# Reshaping a minibinder against a helix-turn-helix protein

The target is a putative helix-turn-helix motif protein from Nitrospinaceae, or possibly one domain of it.

Target sequence: MIEKIGNDIPGHEDSNQPKSVGGRLRYWRKLSSLRLVDLAATINVSQGSLSDLENDKSLPSATTLTGLCRKTDVNICWLLTGEGDMIKEKDAVDKDVSAFKEVVRLMSDNDFKRTVHRLVKIFERGTPTQKAQIKGFMAGVETD

The starting binder has 93 residues in three helices: SEEEEEKIEKNELEILIYKLSQKLIKFQEAIIEAPFLGGDFSEVEKAYEKARRVKRRLRRFAKKFGIKDELVEELIDIFKKLEKLFDELKAEQ

In silico complex, binder last:
């Protein structure tokens, strides 16, 4: 039902799913806005090895697949076969939006900022008794 | 086919929305923690740049395909508000 607007946009790339393991890895990485150096560091492999993989000059080792599986959100089955979802299970973004709005509101509130500064001072300079009193008061207030 | 292309575009949009949301969580966490770290903003700057990259890719994707999505606009607005908070935090140093 949705028409593809901008079908004539020159230089469009990465809109079609690649057909190789290396191509899918690069596609996922670029969609994630990860630099090659960032991904290499995350999964503890060299940039050269990762570049070779993305350019289909080598196949992924078990070590590389383990790193991708444990340290990133890419679905290994999709990476290897092209079938299924690119990303493992995702949390609901709508819930995150509500949480973001509340934090932005609090961080823009001068009374909240001042209270946080006071708490920081107490925990930097306070006696064990003063810290315990604050923790106890906060626990009591949190009953709802 | 057109149905396959539409499904791929919708899937990519959902992934970019999810990715931006995750980067915004990290950016927000870094902003909250920075006052407790003695004014060292290096982690906030890193989180900001990561979120900015995903935001830019999401905007390019939406513009390229003429996609109008309320959640996309809300996430971009949140990014702008967190960016403003980061600017204010730096100015208070």

The site is mostly helical. One patch includes the target's Tyr27, Leu31 and Ser32, beside loop residues Met86 and Ile87; another runs from Lys90 to Val120 and is rich in hydrophobic side chains. All structures and binding effects here are model predictions, and experiments might show otherwise.

Each variant is built on the current lead, the best design so far, and compared with it.

## Valine in place of Tyr18

Does this variant improve binding? No, a regression is predicted. Tyr18, on the binder's first helix, rests against the target's Ile87, Lys90 and Val93. Valine may be too short to span them, and the complex cannot be placed with confidence.

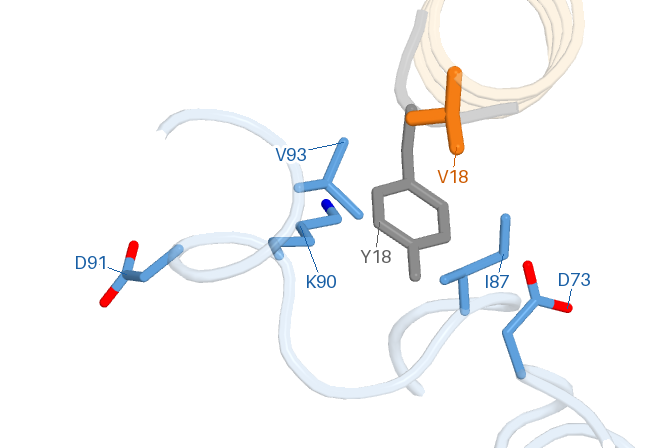
Valine replacing Tyr18 near target Ile87, Lys90 and Val93, with the old side chain gray, the new one orange and target residues blue. Each close-up shows one of several predicted models, with close polar atoms joined by dashes; a bond that most other predictions lack is treated as absent in the text.

## Glutamine in place of Tyr18, serine in place of Lys19

Should we expect this pair to help? No, expect a decline. Besides the tyrosine ring, the binder gives up Lys19, which hydrogen-bonds to the target's Ser32 and forms a salt bridge with Asp73. No reliable pose emerges, and either change could be responsible.

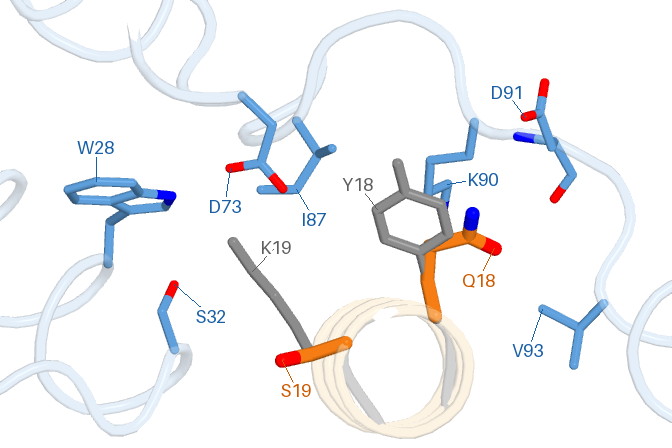
Glutamine 18 and serine 19 laid onto the earlier pose, near target Ser32, Asp73 and Ile87.

## Methionine in place of Ile78

Is this predicted to be the better binder? No, it is predicted worse. Ile78, on the third helix, sits against the target's Val97 and Phe100. Methionine is also hydrophobic, but its flexible chain may fit less snugly, and the docking becomes uncertain.

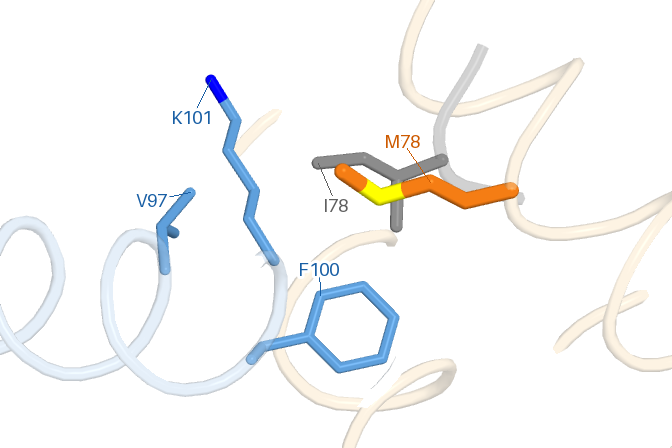
Methionine replacing Ile78, beside target Val97 and Phe100.

## Methionine in place of Leu85

Does methionine bring an improvement here? No, the prediction is a step back. Further along the third helix, Leu85 meets the target's Val104 and Met107. The variant has no dependable pose, so a preference for leucine's branched shape is only an inference.

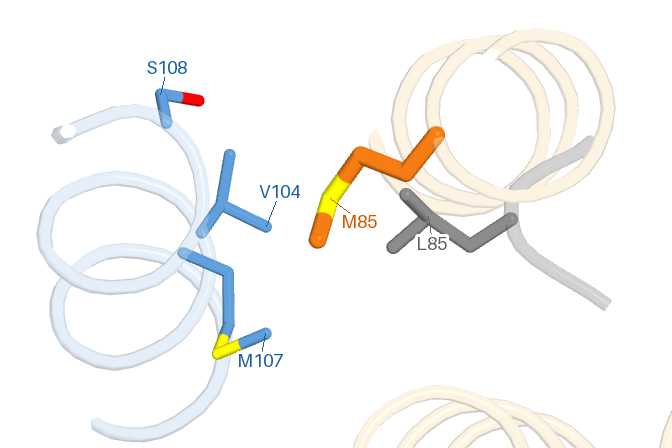
Methionine replacing Leu85, beside target Val104 and Met107.

## Valine in place of Arg53, isoleucine in place of Arg57

If we introduce both, should the binder improve? No, a decline is expected. On the second helix, Arg53 only grazes the target's Ser33, while Arg57 hydrogen-bonds to the backbone of Lys30. Neither replacement side chain can make such a bond, which may be why the pose is unresolved, though the changes are not tested separately.

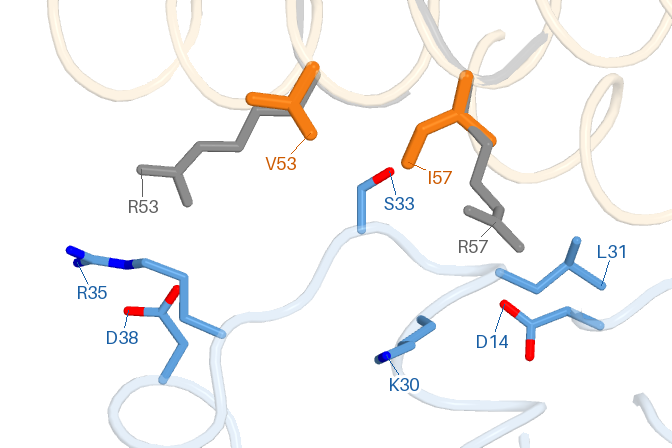
Valine 53 and isoleucine 57 laid onto the earlier pose, near target Lys30 and Ser33.

## Tryptophan in place of Tyr18

Is the tryptophan variant the better binder? No, it is predicted worse. It keeps an aromatic ring where tyrosine meets the target's Ile87, Lys90 and Val93, yet yields no trustworthy complex. Aromatic character alone seems insufficient.

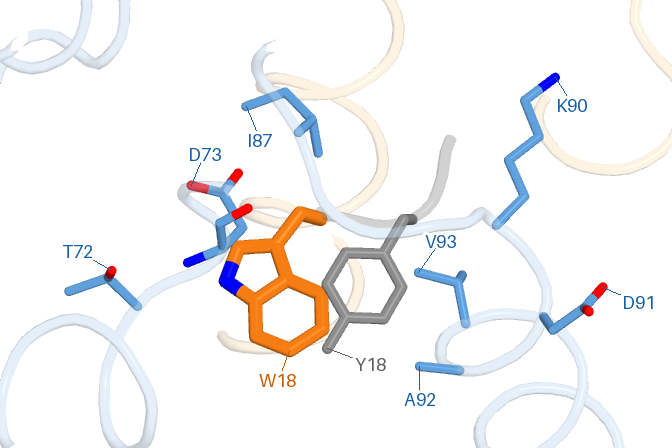
Tryptophan replacing Tyr18, near target Ile87, Lys90 and Val93.

## Serine in place of Tyr18

Does serine improve binding? No, another regression is predicted. It keeps a hydroxyl but loses the ring that covers the target's Ile87, Lys90 and Val93, and the binder's placement is again unclear. Tyrosine's particular size and shape probably matter.

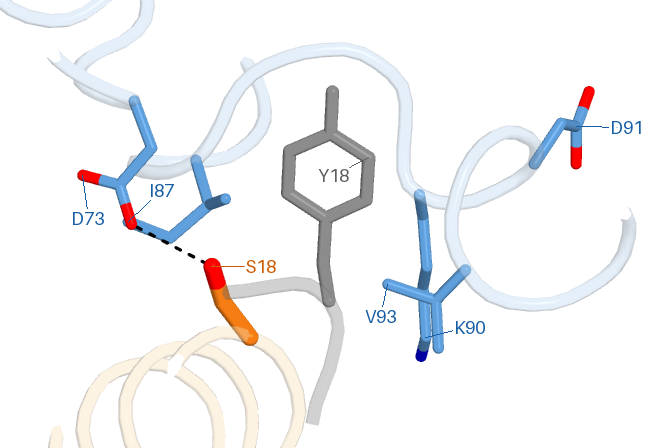
Serine replacing Tyr18, near target Ile87, Lys90 and Val93.

## Proline in place of Leu24

Should we expect proline to help? No, expect a decline. The binder's Leu24 lies against the target's Phe100. Proline removes that leucine and tends to kink a helix, and either effect could explain the lack of a convincing pose.

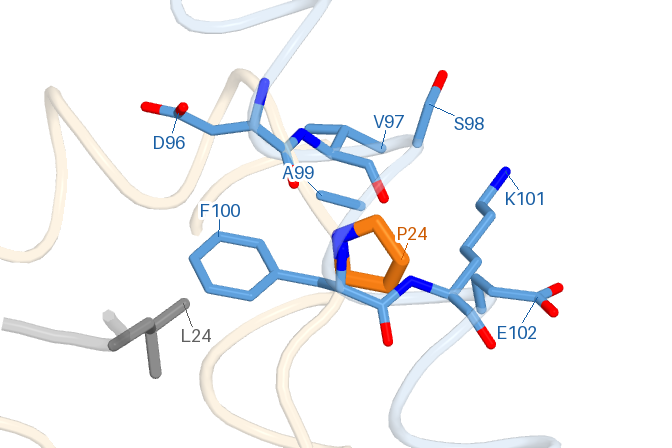
Proline 24 laid onto the earlier pose, near target Asp96, Val97 and Phe100.

## Aspartate in place of Asn11

Is this variant predicted to bind better? Yes, it is. Asn11, on the first helix, has no lasting contact with the target. Aspartate hydrogen-bonds to the target's Tyr27 and nestles against that residue and Met86, plausibly because a carboxylate is a good acceptor for a tyrosine hydroxyl.

The pose also shifts: the binder's Glu14 gains a salt bridge to the target's Lys90, and its Arg57 a hydrogen bond to Ser33. The benefit may therefore be spread across the interface. This variant becomes the current lead.

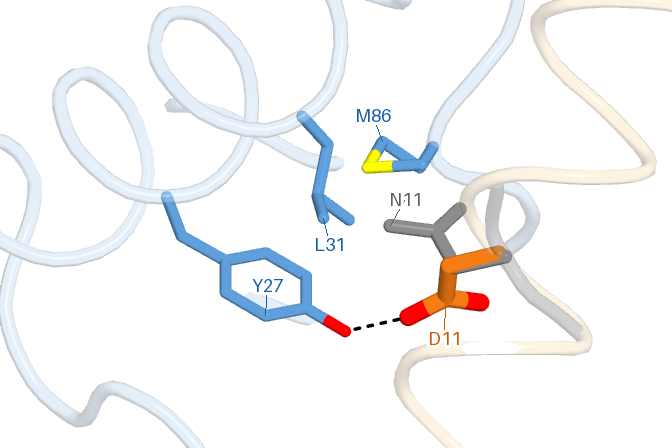
Aspartate replacing Asn11, with the old binder laid onto the new pose, near target Tyr27, Leu31 and Met86.

## Threonine in place of Pro35, glutamine in place of Leu71

Does this pair improve binding? Yes, an improvement is predicted. Pro35 makes no consistent contact, whereas threonine reaches the target's Met107 and may let the first helix run more regularly. On the third helix, position 71 trades leucine's contact with the target's Val93 for a hydrogen bond to Asp94.

The binder's Phe36 also leaves the target's Val120 and settles against Met107, Lys113 and Val116. Neither change can be credited alone, and both join the current lead.

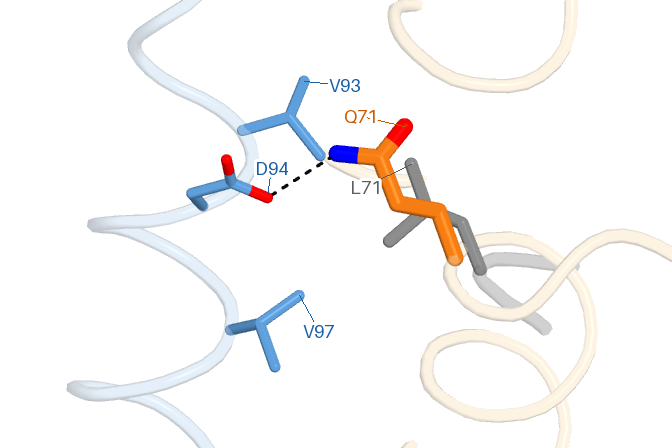
Glutamine replacing Leu71, near target Val93, Asp94 and Val97.

## Leucine in place of Phe36, tyrosine in place of Ile78

Should we expect these to improve the binder? No, expect a steep decline. Phe36 now lies among the target's Met107, Lys113, Val116 and His117, while Ile78 meets Val97 and Phe100. Leucine may underfill the first spot and tyrosine may crowd the second, but with no credible pose their effects cannot be separated.

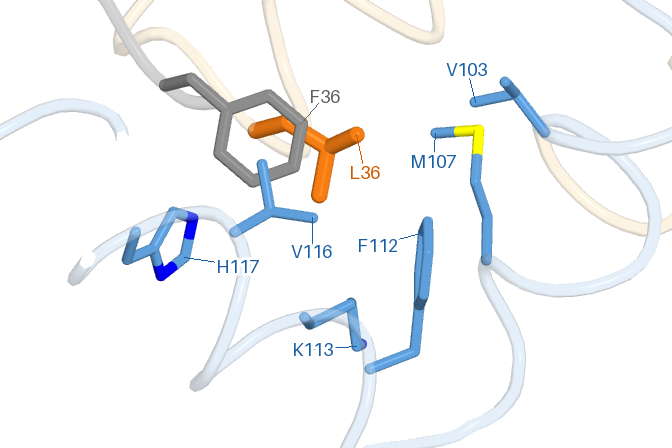
Leucine replacing Phe36, near target Met107, Lys113, Val116 and His117.

## Glutamate in place of Asp11

Is glutamate the better choice for binding? No, it is predicted worse. It keeps the hydrogen bond to the target's Tyr27 and the packing against Tyr27 and Met86, so the contacts do not explain the loss. Its longer chain may cost more to hold still.

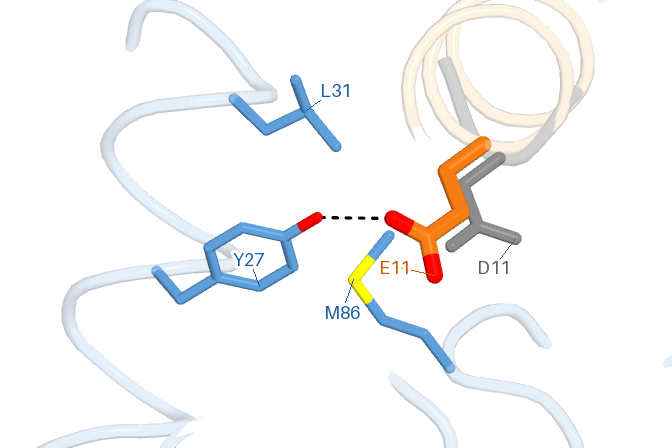
Glutamate replacing Asp11, beside target Tyr27 and Met86.

## Tryptophan in place of Phe36

Does the larger ring improve binding? No, a regression is predicted. Tryptophan retains phenylalanine's partners, adds the target's Phe112 and hydrogen-bonds to the backbone of Lys113. The binder's Ile31 also reaches Met107. These gains leave the result unexplained, a reminder that more contact need not mean a better fit.

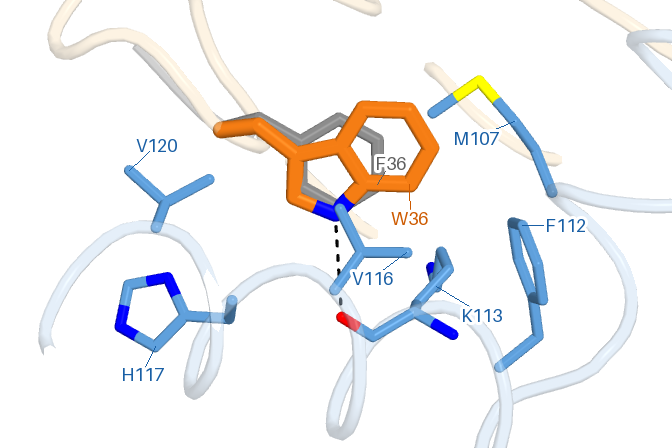
Tryptophan replacing Phe36, among target Met107, Phe112, Lys113, Val116 and His117.

## Glutamine in place of Lys7, methionine in place of Ile8

Should we expect a gain from this pair? No, expect no meaningful change. Near the start of the first helix, Lys7 just brushes the target's Gln17 and Tyr27, and glutamine brushes only Tyr27. Methionine leans on Tyr27 as Ile8 does. Little changes at the interface, and the current lead stays.

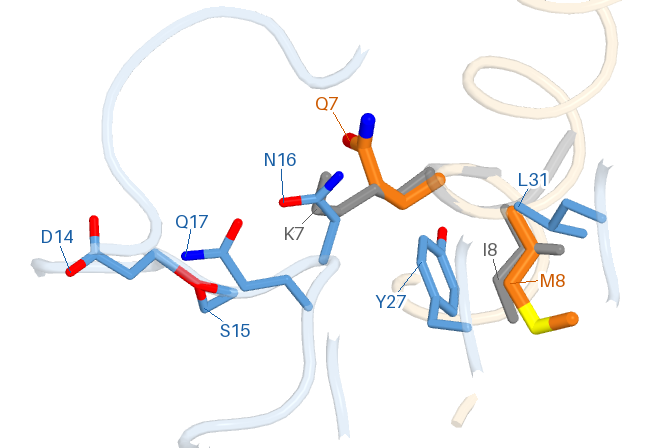
Glutamine 7 and methionine 8, near target Gln17 and Tyr27.

## Arginine in place of Lys7

Is this predicted to be the better binder? No, the two are predicted comparable. Arginine keeps the positive charge and adds the target's Asn16 to lysine's glancing contacts with Gln17 and Tyr27. Such a peripheral position seems to contribute little, so lysine stays.

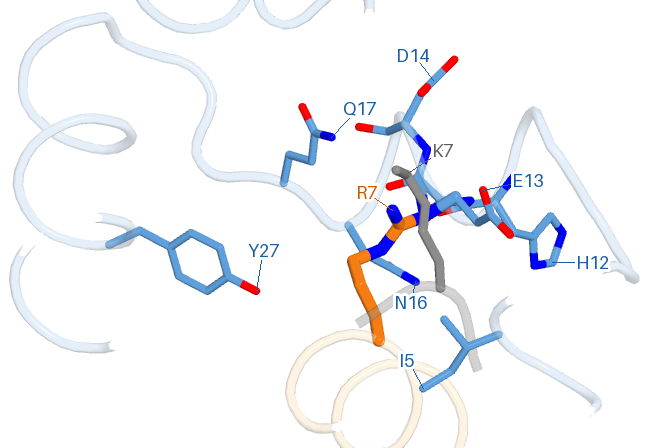
Arginine replacing Lys7, near target Asn16, Gln17 and Tyr27.

## Lysine in place of Tyr18

Does lysine improve binding? No, the prediction is a regression. In the current lead, Tyr18 rests on the target's Asp73 and Ile87. Lysine touches Asp73 without forming a salt bridge and loses Ile87, again suggesting that tyrosine's shape matters.

Elsewhere, the binder's Gln71 gains contact with the target's Val93 while its Ser21 loses it, and its Glu14 comes near the like-charged Asp85 of the target.

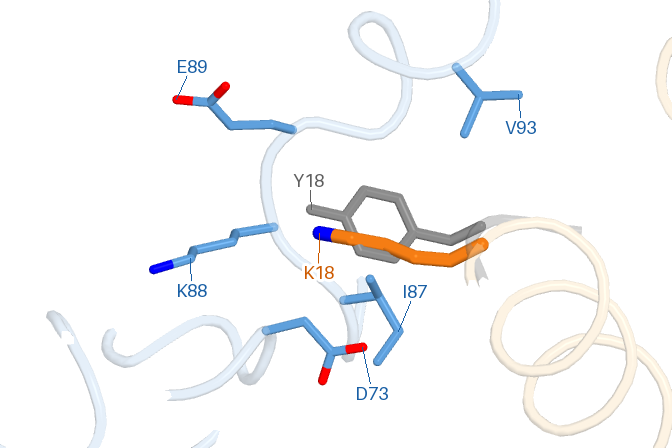
Lysine replacing Tyr18, near target Asp73 and Ile87.

## Tryptophan in place of Glu74

If we introduce tryptophan, should the binder improve? No, expect a large decline. Glu74, on the third helix, lies against the target's Val97 and forms a salt bridge with Lys101. Tryptophan keeps the Val97 contact but cannot pair with the charge, which is the likeliest cause.

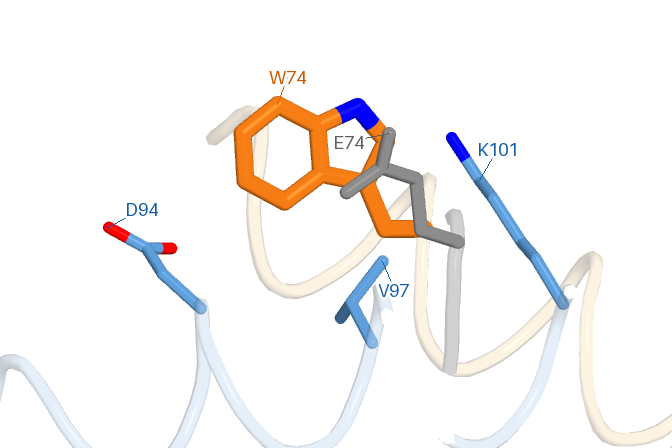
Tryptophan replacing Glu74, near target Val97 and Lys101.

## Aspartate in place of Glu12

Is the shorter acid better for binding? No, it is predicted much worse. In the current lead, the binder's Glu12 packs against the target's Leu31. Aspartate keeps that contact and adds a hydrogen bond to Tyr27, but the binder's Asp11 loses its hold on both Tyr27 and Met86.

The neighboring acids seem to compete for the tyrosine. A salt bridge gained between the binder's Lys19 and the target's Asp73 does not appear to compensate.

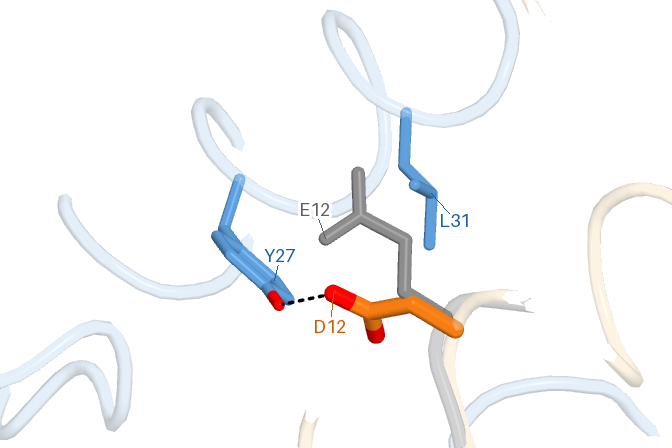
Aspartate replacing Glu12, with the old binder laid onto the new pose, near target Tyr27 and Leu31.

## Phenylalanine in place of Leu82

Does this variant improve binding? Yes, an improvement is predicted. Leu82, on the third helix, reaches only the target's Val104, whereas phenylalanine also meets Phe100 and Val103. The ring probably fills spare room on this hydrophobic face.

The binder's Leu75 also gains contact with the target's Phe100, and its Gln71 with Val93. This change is kept.

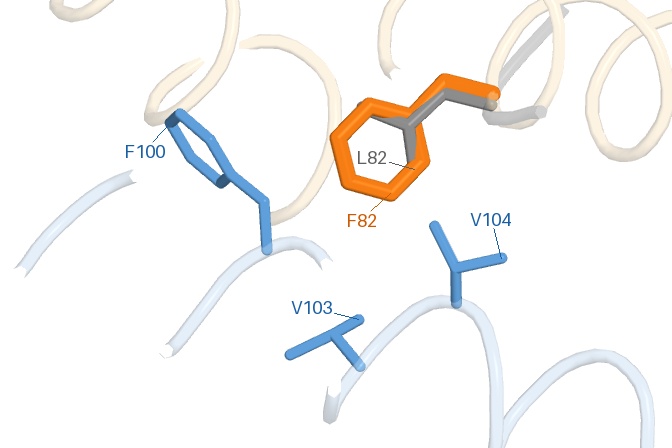
Phenylalanine replacing Leu82, against target Phe100, Val103 and Val104.

## The resulting design

The best design carries aspartate in place of Asn11, threonine in place of Pro35, glutamine in place of Leu71 and phenylalanine in place of Leu82. It is predicted to bind far better than the starting design, with a confidently modelled interface.

Final sequence: SEEEEEKIEKDELEILIYKLSQKLIKFQEAIIEATFLGGDFSEVEKAYEKARRVKRRLRRFAKKFGIKDEQVEELIDIFKKFEKLFDELKAEQ

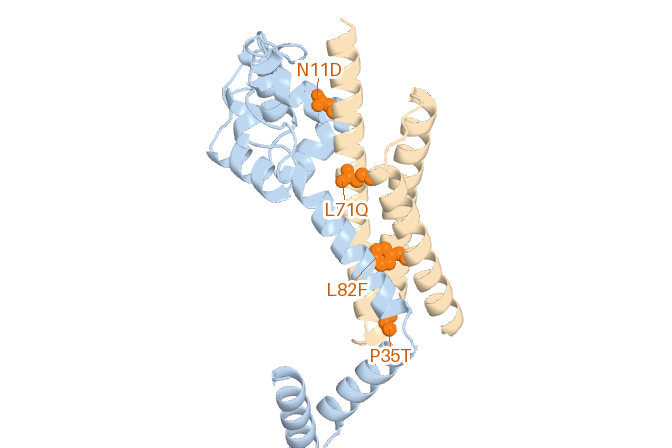
The final complex, with the target pale blue, the binder pale orange and the side chains that differ from the start as orange spheres.

## What this target wants from a binder

The predictions favor close hydrophobic packing along the target's Val97, Phe100, Val103, Val104 and Met107. The binder supplies it through Leu24, Ile25, Leu75, Ile78, Phe82 and Leu85, with Phe36 extending toward Val116 and His117. Shape appears to matter: phenylalanine beats leucine at 82, but tryptophan at 36 and methionine at 78 or 85 fare worse.

Around that core, they favor well-placed polar groups on the binder: aspartate at 11 for the target's Tyr27, glutamate at 74 for Lys101, and tyrosine at 18 beside Asp73 and Ile87. Threonine at 35 and glutamine at 71 are supported as a pair, while positions 7 and 8 tolerate the changes tried.

They argue against proline at 24, shortening Glu12, replacing Arg53 and Arg57 together with hydrophobic residues, and trading Glu74's salt bridge for bulk. A new contact is worth checking against what its neighbors lose.